The starting design is a nanobody modelled against a cache domain-containing protein from Paenibacillus. All structures and effects described here are computed predictions, and none has been checked by experiment.

Target: MKIDAYGRLFEQELLLNDMTYGLGVFFAKDAYEPGVTYRSQYVHRDGGQIRQTTEYDDPQYNYLTQPWYTEAVKRGKELNFKEPFYDTKMKVNMITISTGVSDTLNQVVSRFRV

Starting nanobody: QVQLVESGGGSVQAGGSLRLSCAASGSTFGIRLMGWYRQAPGKQRELVAAILSSGTTKYADFVKGRFTISRDNAKNTVYLQMNSLKPEDTAVYYCKAIQLINREEWILQEYWGQGTQVTVSS

Residues are numbered sequentially along each chain, not by an antibody scheme. The nanobody's CDR1 and CDR2 rest on a target helix bearing Glu11, Gln12, Leu15 and Leu16. Its framework Tyr37 and CDR3 Lys96 meet Asp18 in the target's following loop. Further along CDR3, residues 106 to 110 run beside the target's Gly48 and the strand from Gln49 to Gln52, making backbone hydrogen bonds. Each variant is built from and compared with the reference, the best design so far, which is initially this one.

The variant L108F/Q109E alters neighbors in CDR3. Leu108 packs against the target's Glu11 and Ile50 and pairs with the Ile50 backbone, while Gln109 hydrogen-bonds to Gln49 and the Gly48 backbone. The pair is predicted to destabilize the complex greatly. No reliable pose emerges. Glutamate lacks glutamine's side-chain hydrogen-bond donor, which may matter, but the two effects cannot be separated.

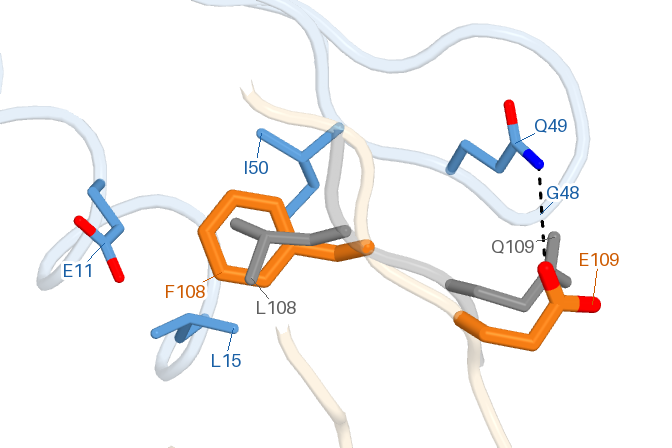
L108F/Q109E, with old side chains in gray, new ones in orange, and target residues including Glu11, Gly48, Gln49 and Ile50 in blue. These views use one predicted model apiece and draw its polar contacts as dashes; the text counts only contacts that most of the models share.

In I98V/E110Y, also in CDR3, Ile98 originally touches the target's Leu15, and Glu110 lies against Gly48, bonded backbone to backbone. A large destabilization is predicted, and the nanobody's placement becomes uncertain. Valine may cover Leu15 less well, or tyrosine may fit poorly beside the loop.

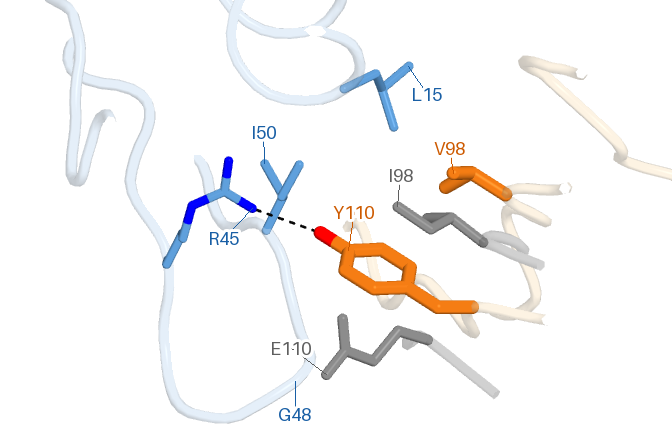
I98V/E110Y near the target's Leu15, Arg45, Gly48 and Ile50.

L52R/I107R replaces CDR2 Leu52, which rests on the target's Gln12, Leu15 and Leu16, and CDR3 Ile107, which lies across its Gln49 and Arg51. These replacements are predicted to destabilize the complex severely, leaving no dependable pose. Plausibly, one arginine brings charge onto a leucine patch while the other is repelled by Arg51.

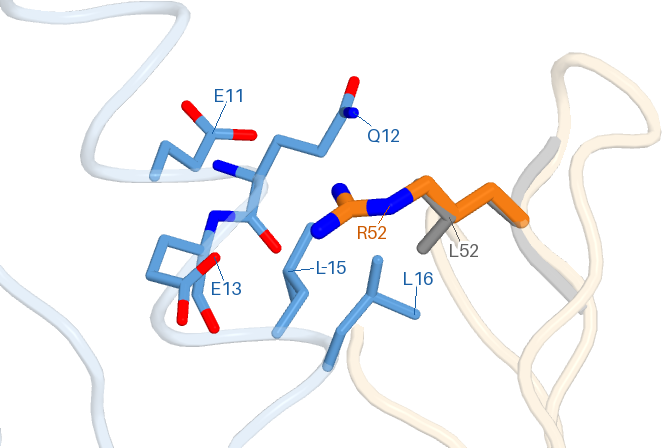
L52R, overlaid on the earlier design's pose, with the target's Gln12, Leu15 and Leu16.

Next comes K58R/I101V. Lys58 in CDR2 contacts the target's Leu16 and hydrogen-bonds to its backbone and to Asn17, whereas Ile101 in CDR3 only grazes Gln49. The predicted complex is much less stable. Both replacements are conservative, and without a trustworthy pose the contacts offer no explanation.

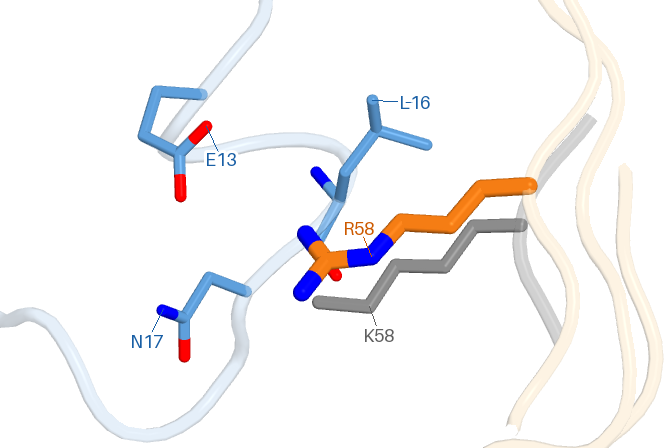
K58R beside the target's Glu13, Leu16 and Asn17.

W106L/L108F changes CDR3 Trp106, which leans on the target's Gln52, along with Leu108, which sits between its Glu11 and Ile50. Here the prediction is a strong destabilization, and the binding mode is unresolved. Phe108 has now appeared in two unfavorable variants, but each time with another replacement, so its own effect is unknown.

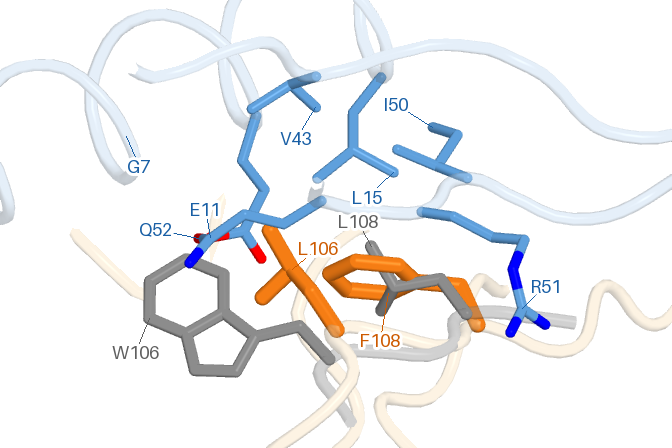
W106L/L108F among the target's Glu11, Leu15, Ile50 and Gln52.

R32S acts on CDR1, where Arg32 forms a salt bridge with the target's Glu11. This single replacement is predicted to destabilize the complex greatly. No credible pose remains. Serine is short and neutral, so the likely cause is that Glu11 loses its only positive partner in this design.

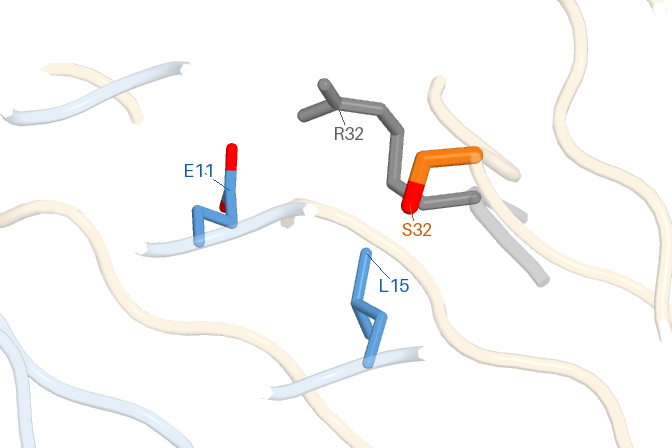
R32S with the target's Glu11 and Leu15.

E110D shortens the CDR3 glutamate that adjoins the target's Gly48 and bonds to its backbone. The complex is predicted to be destabilized, though less than in the preceding variants, and its geometry is uncertain. Since the charge is unchanged, side-chain length or backbone preference may matter. Aspartate generally suits extended strands less well than glutamate.

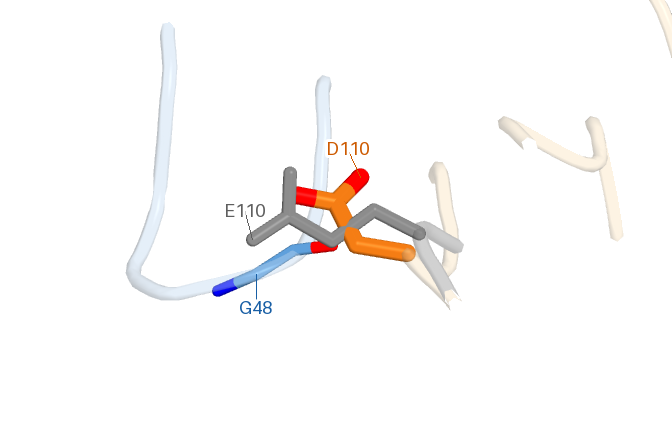
E110D, superimposed on the earlier design's pose, next to the target's Gly48.

With L52Y/K58S, both replacements fall in CDR2, at the leucine covering the target's Gln12, Leu15 and Leu16 and the lysine reaching Leu16 and Asn17. A steep fall in stability is predicted. The model cannot place this variant convincingly. Tyrosine may crowd the helix, and serine is probably too short to make the lysine's hydrogen bonds.

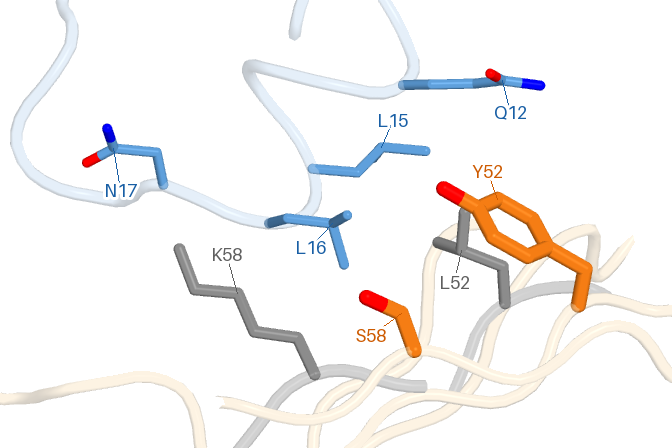
L52Y/K58S facing the target's Gln12, Leu15, Leu16 and Asn17.

L108Y puts a phenol in place of the CDR3 leucine lodged against the target's Glu11 and Ile50. On its own, it is predicted to destabilize the complex markedly, with no well-defined pose. The hydroxyl may be hard to accommodate, or the ring may not suit the surrounding residues of this design. The starting design is still the reference.

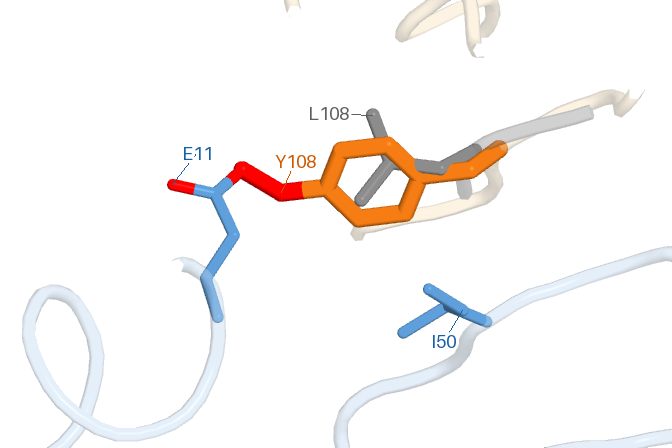
L108Y between the target's Glu11 and Ile50.

L33Q/W106F combines replacements at CDR1 Leu33, which touches the target's Leu15, and CDR3 Trp106, which touches its Gln52. Together they are predicted to stabilize the complex, and the variant becomes the reference. Gln33 keeps the Leu15 contact and adds a hydrogen bond to that residue's backbone. Phe106 packs against the target's Glu11, Val43 and Gln52 and pairs with the Gln52 backbone. The amide may anchor CDR1, and the smaller ring may let CDR3 settle closer, but neither can be credited alone.

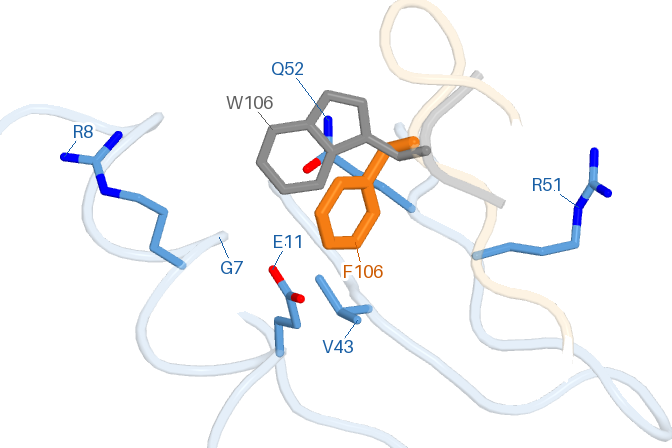
W106F surrounded by the target's Arg8, Glu11, Val43 and Gln52.

F106R then replaces the phenylalanine that touches the target's Glu11, Val43 and Gln52. It is predicted to stabilize the complex further and is carried forward. Arg106 still lies against Gln52 and now makes a salt bridge with Glu11, although the Val43 contact and the backbone bond disappear. Because this replacement is made alone, the gain belongs to arginine, most likely through pairing with the target's acid.

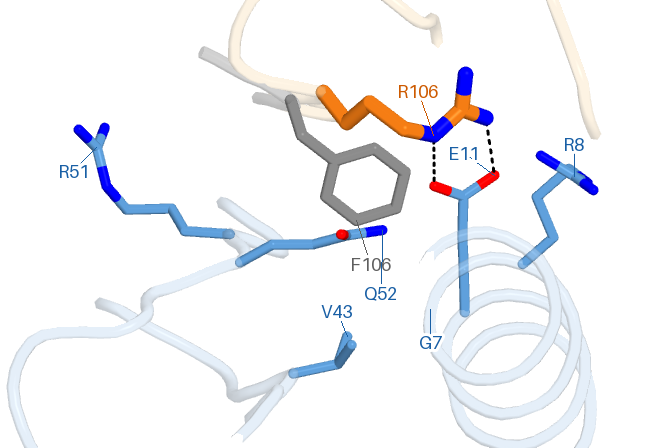
F106R with the target's Arg8, Glu11, Val43 and Gln52.

I98Y/L108F enlarges two CDR3 residues: Ile98, on the target's Leu15, and Leu108, on its Glu11 and Ile50. The variant is predicted to stabilize the complex and takes over as the reference. Tyr98 packs on both Leu15 and Ile50 and hydrogen-bonds to the target's Arg45. Phe108 keeps the leucine's interactions and also reaches Leu15.

The two rings probably fill the space between helix and strand more completely. Elsewhere, Arg106 gains packing against the target's Arg8 and Glu11, while the nanobody's Arg32 loses its salt bridge and Tyr37 its hydrogen bond to Asp18. Arg106 may have made Arg32's bridge dispensable. The earlier results with Phe108 evidently reflected its accompanying replacements or the design it was placed in.

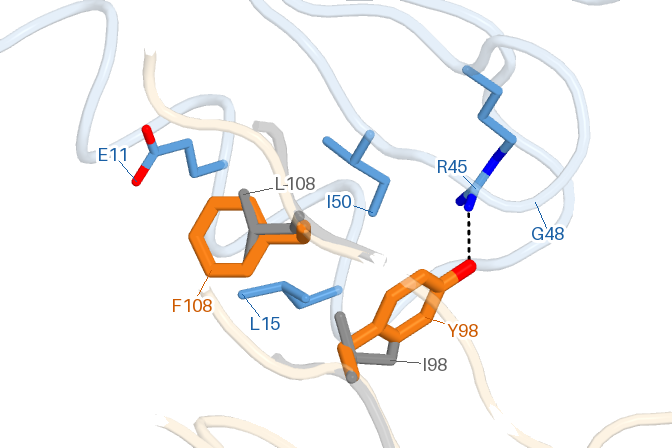
I98Y/L108F against the target's Glu11, Leu15, Arg45 and Ile50.

L52N/Y98F exchanges the CDR2 leucine on the target's Gln12, Leu15 and Leu16 and removes the hydroxyl from Tyr98, which bonds to Arg45. Predicted stability is essentially unchanged, and the reference is retained. Asn52 hydrogen-bonds to Gln12, and Phe98 still covers Leu15 and Ile50. The nanobody's Thr56 now touches Leu16, and Tyr37 regains its bond to Asp18. These gains may offset the losses, and the ring at 98 seems to matter more than its hydroxyl.

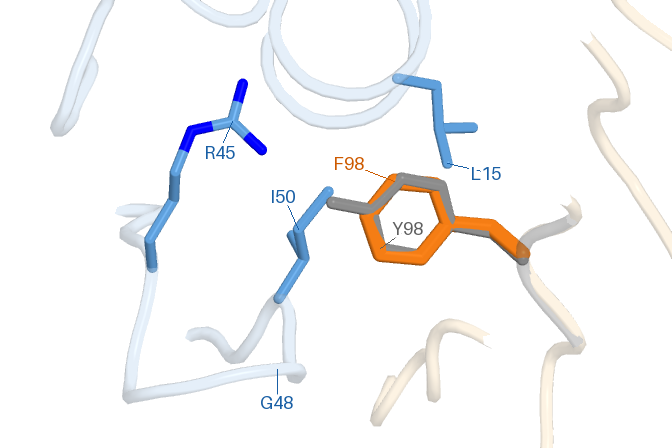
Y98F near the target's Leu15, Arg45 and Ile50.

In F108P/E110R, both original residues pair with the target's backbone, Phe108 at Ile50 and Glu110 at Gly48, and Phe108 also packs on Glu11, Leu15 and Ile50. The replacements are predicted to destabilize the complex drastically. No convincing pose is found. Proline has no backbone NH and probably disrupts the pairing, while arginine may be repelled by the target's nearby Arg45.

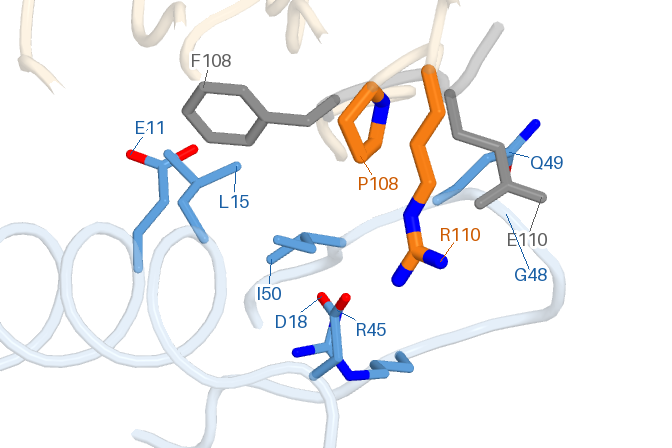
F108P/E110R with the target's Leu15, Arg45, Gly48 and Ile50.

I107D/F108L replaces the isoleucine lying across the target's Gln49 and Arg51 and returns its neighbor, on Glu11, Leu15 and Ile50, to leucine. Destabilization is predicted, so the reference stands. Asp107 leaves Gln49 but forms a salt bridge with Arg51 and a hydrogen bond to the Gln52 backbone, and Leu108 touches the same residues as the ring did. Tyr37 and Lys58 recover hydrogen bonds, but Arg106 loses its Glu11 salt bridge and its packing on Arg8 and Glu11. The new ion pair may thus come at the expense of a more useful one.

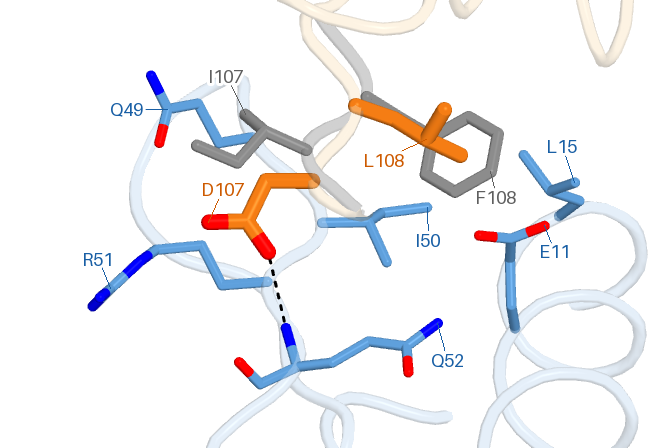
I107D/F108L along the target's Glu11, Gln49, Ile50, Arg51 and Gln52.

Q33V/F108D changes Gln33, which touches the target's Leu15 and bonds to its backbone, and Phe108, set among its Glu11, Leu15 and Ile50. This combination is predicted to destabilize the complex greatly. Val33 keeps the packing but not the hydrogen bond. Asp108 retains the backbone pairing and Leu15 contact, yet no longer packs on Ile50 and brings negative charge close to Glu11. That repulsion in a largely nonpolar site is a likely cause. Restored salt bridges from the nanobody's Arg32 and Lys96 do not compensate.

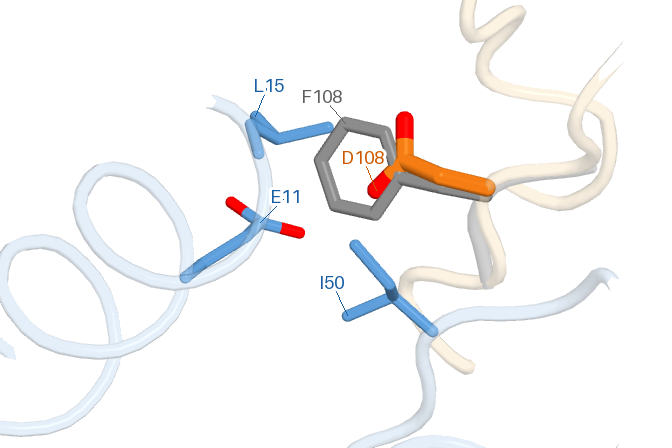
F108D beside the target's Glu11, Leu15 and Ile50.

The best design overall carries L33Q/I98Y/W106R/L108F. It is predicted to form a much more stable complex than the starting design, and its interface is modelled with confidence.

Final nanobody: QVQLVESGGGSVQAGGSLRLSCAASGSTFGIRQMGWYRQAPGKQRELVAAILSSGTTKYADFVKGRFTISRDNAKNTVYLQMNSLKPEDTAVYYCKAYQLINREERIFQEYWGQGTQVTVSS

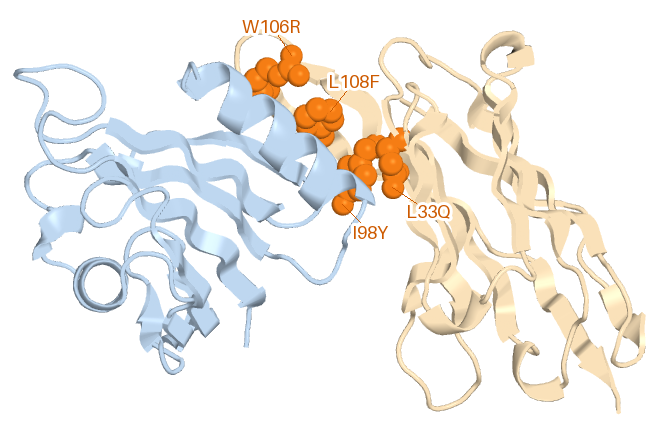
The whole final complex, with the target in pale blue, the nanobody in pale orange and the side chains that differ from the start as orange spheres.

For this target, the predictions favor a binder that covers Leu15 and Ile50, supplies a positive partner for Glu11, and pairs its backbone with Gly48 and Ile50. In the nanobody, that means aromatic rings at 98 and 108, with tyrosine or phenylalanine at the former and phenylalanine at the latter, and arginine at 106, even though it lies near the target's Arg8. Glutamine at 33 offers both packing and a hydrogen bond at Leu15. Ile107, Gln109 and Glu110 are best kept along the strand, as is Lys58 beside Leu16, while position 52 appears to accept leucine or asparagine. Hydrogen bonds and salt bridges to Asp18 seem less important, since the best design has neither.

The predictions disfavor aspartate at 110, tyrosine at 108 in the starting design, and removing Arg32 when nothing else pairs with Glu11. Proline or an acid at 108, arginine or tyrosine at 52, and either charge at 107 also look unfavorable, though these were seen only alongside other replacements.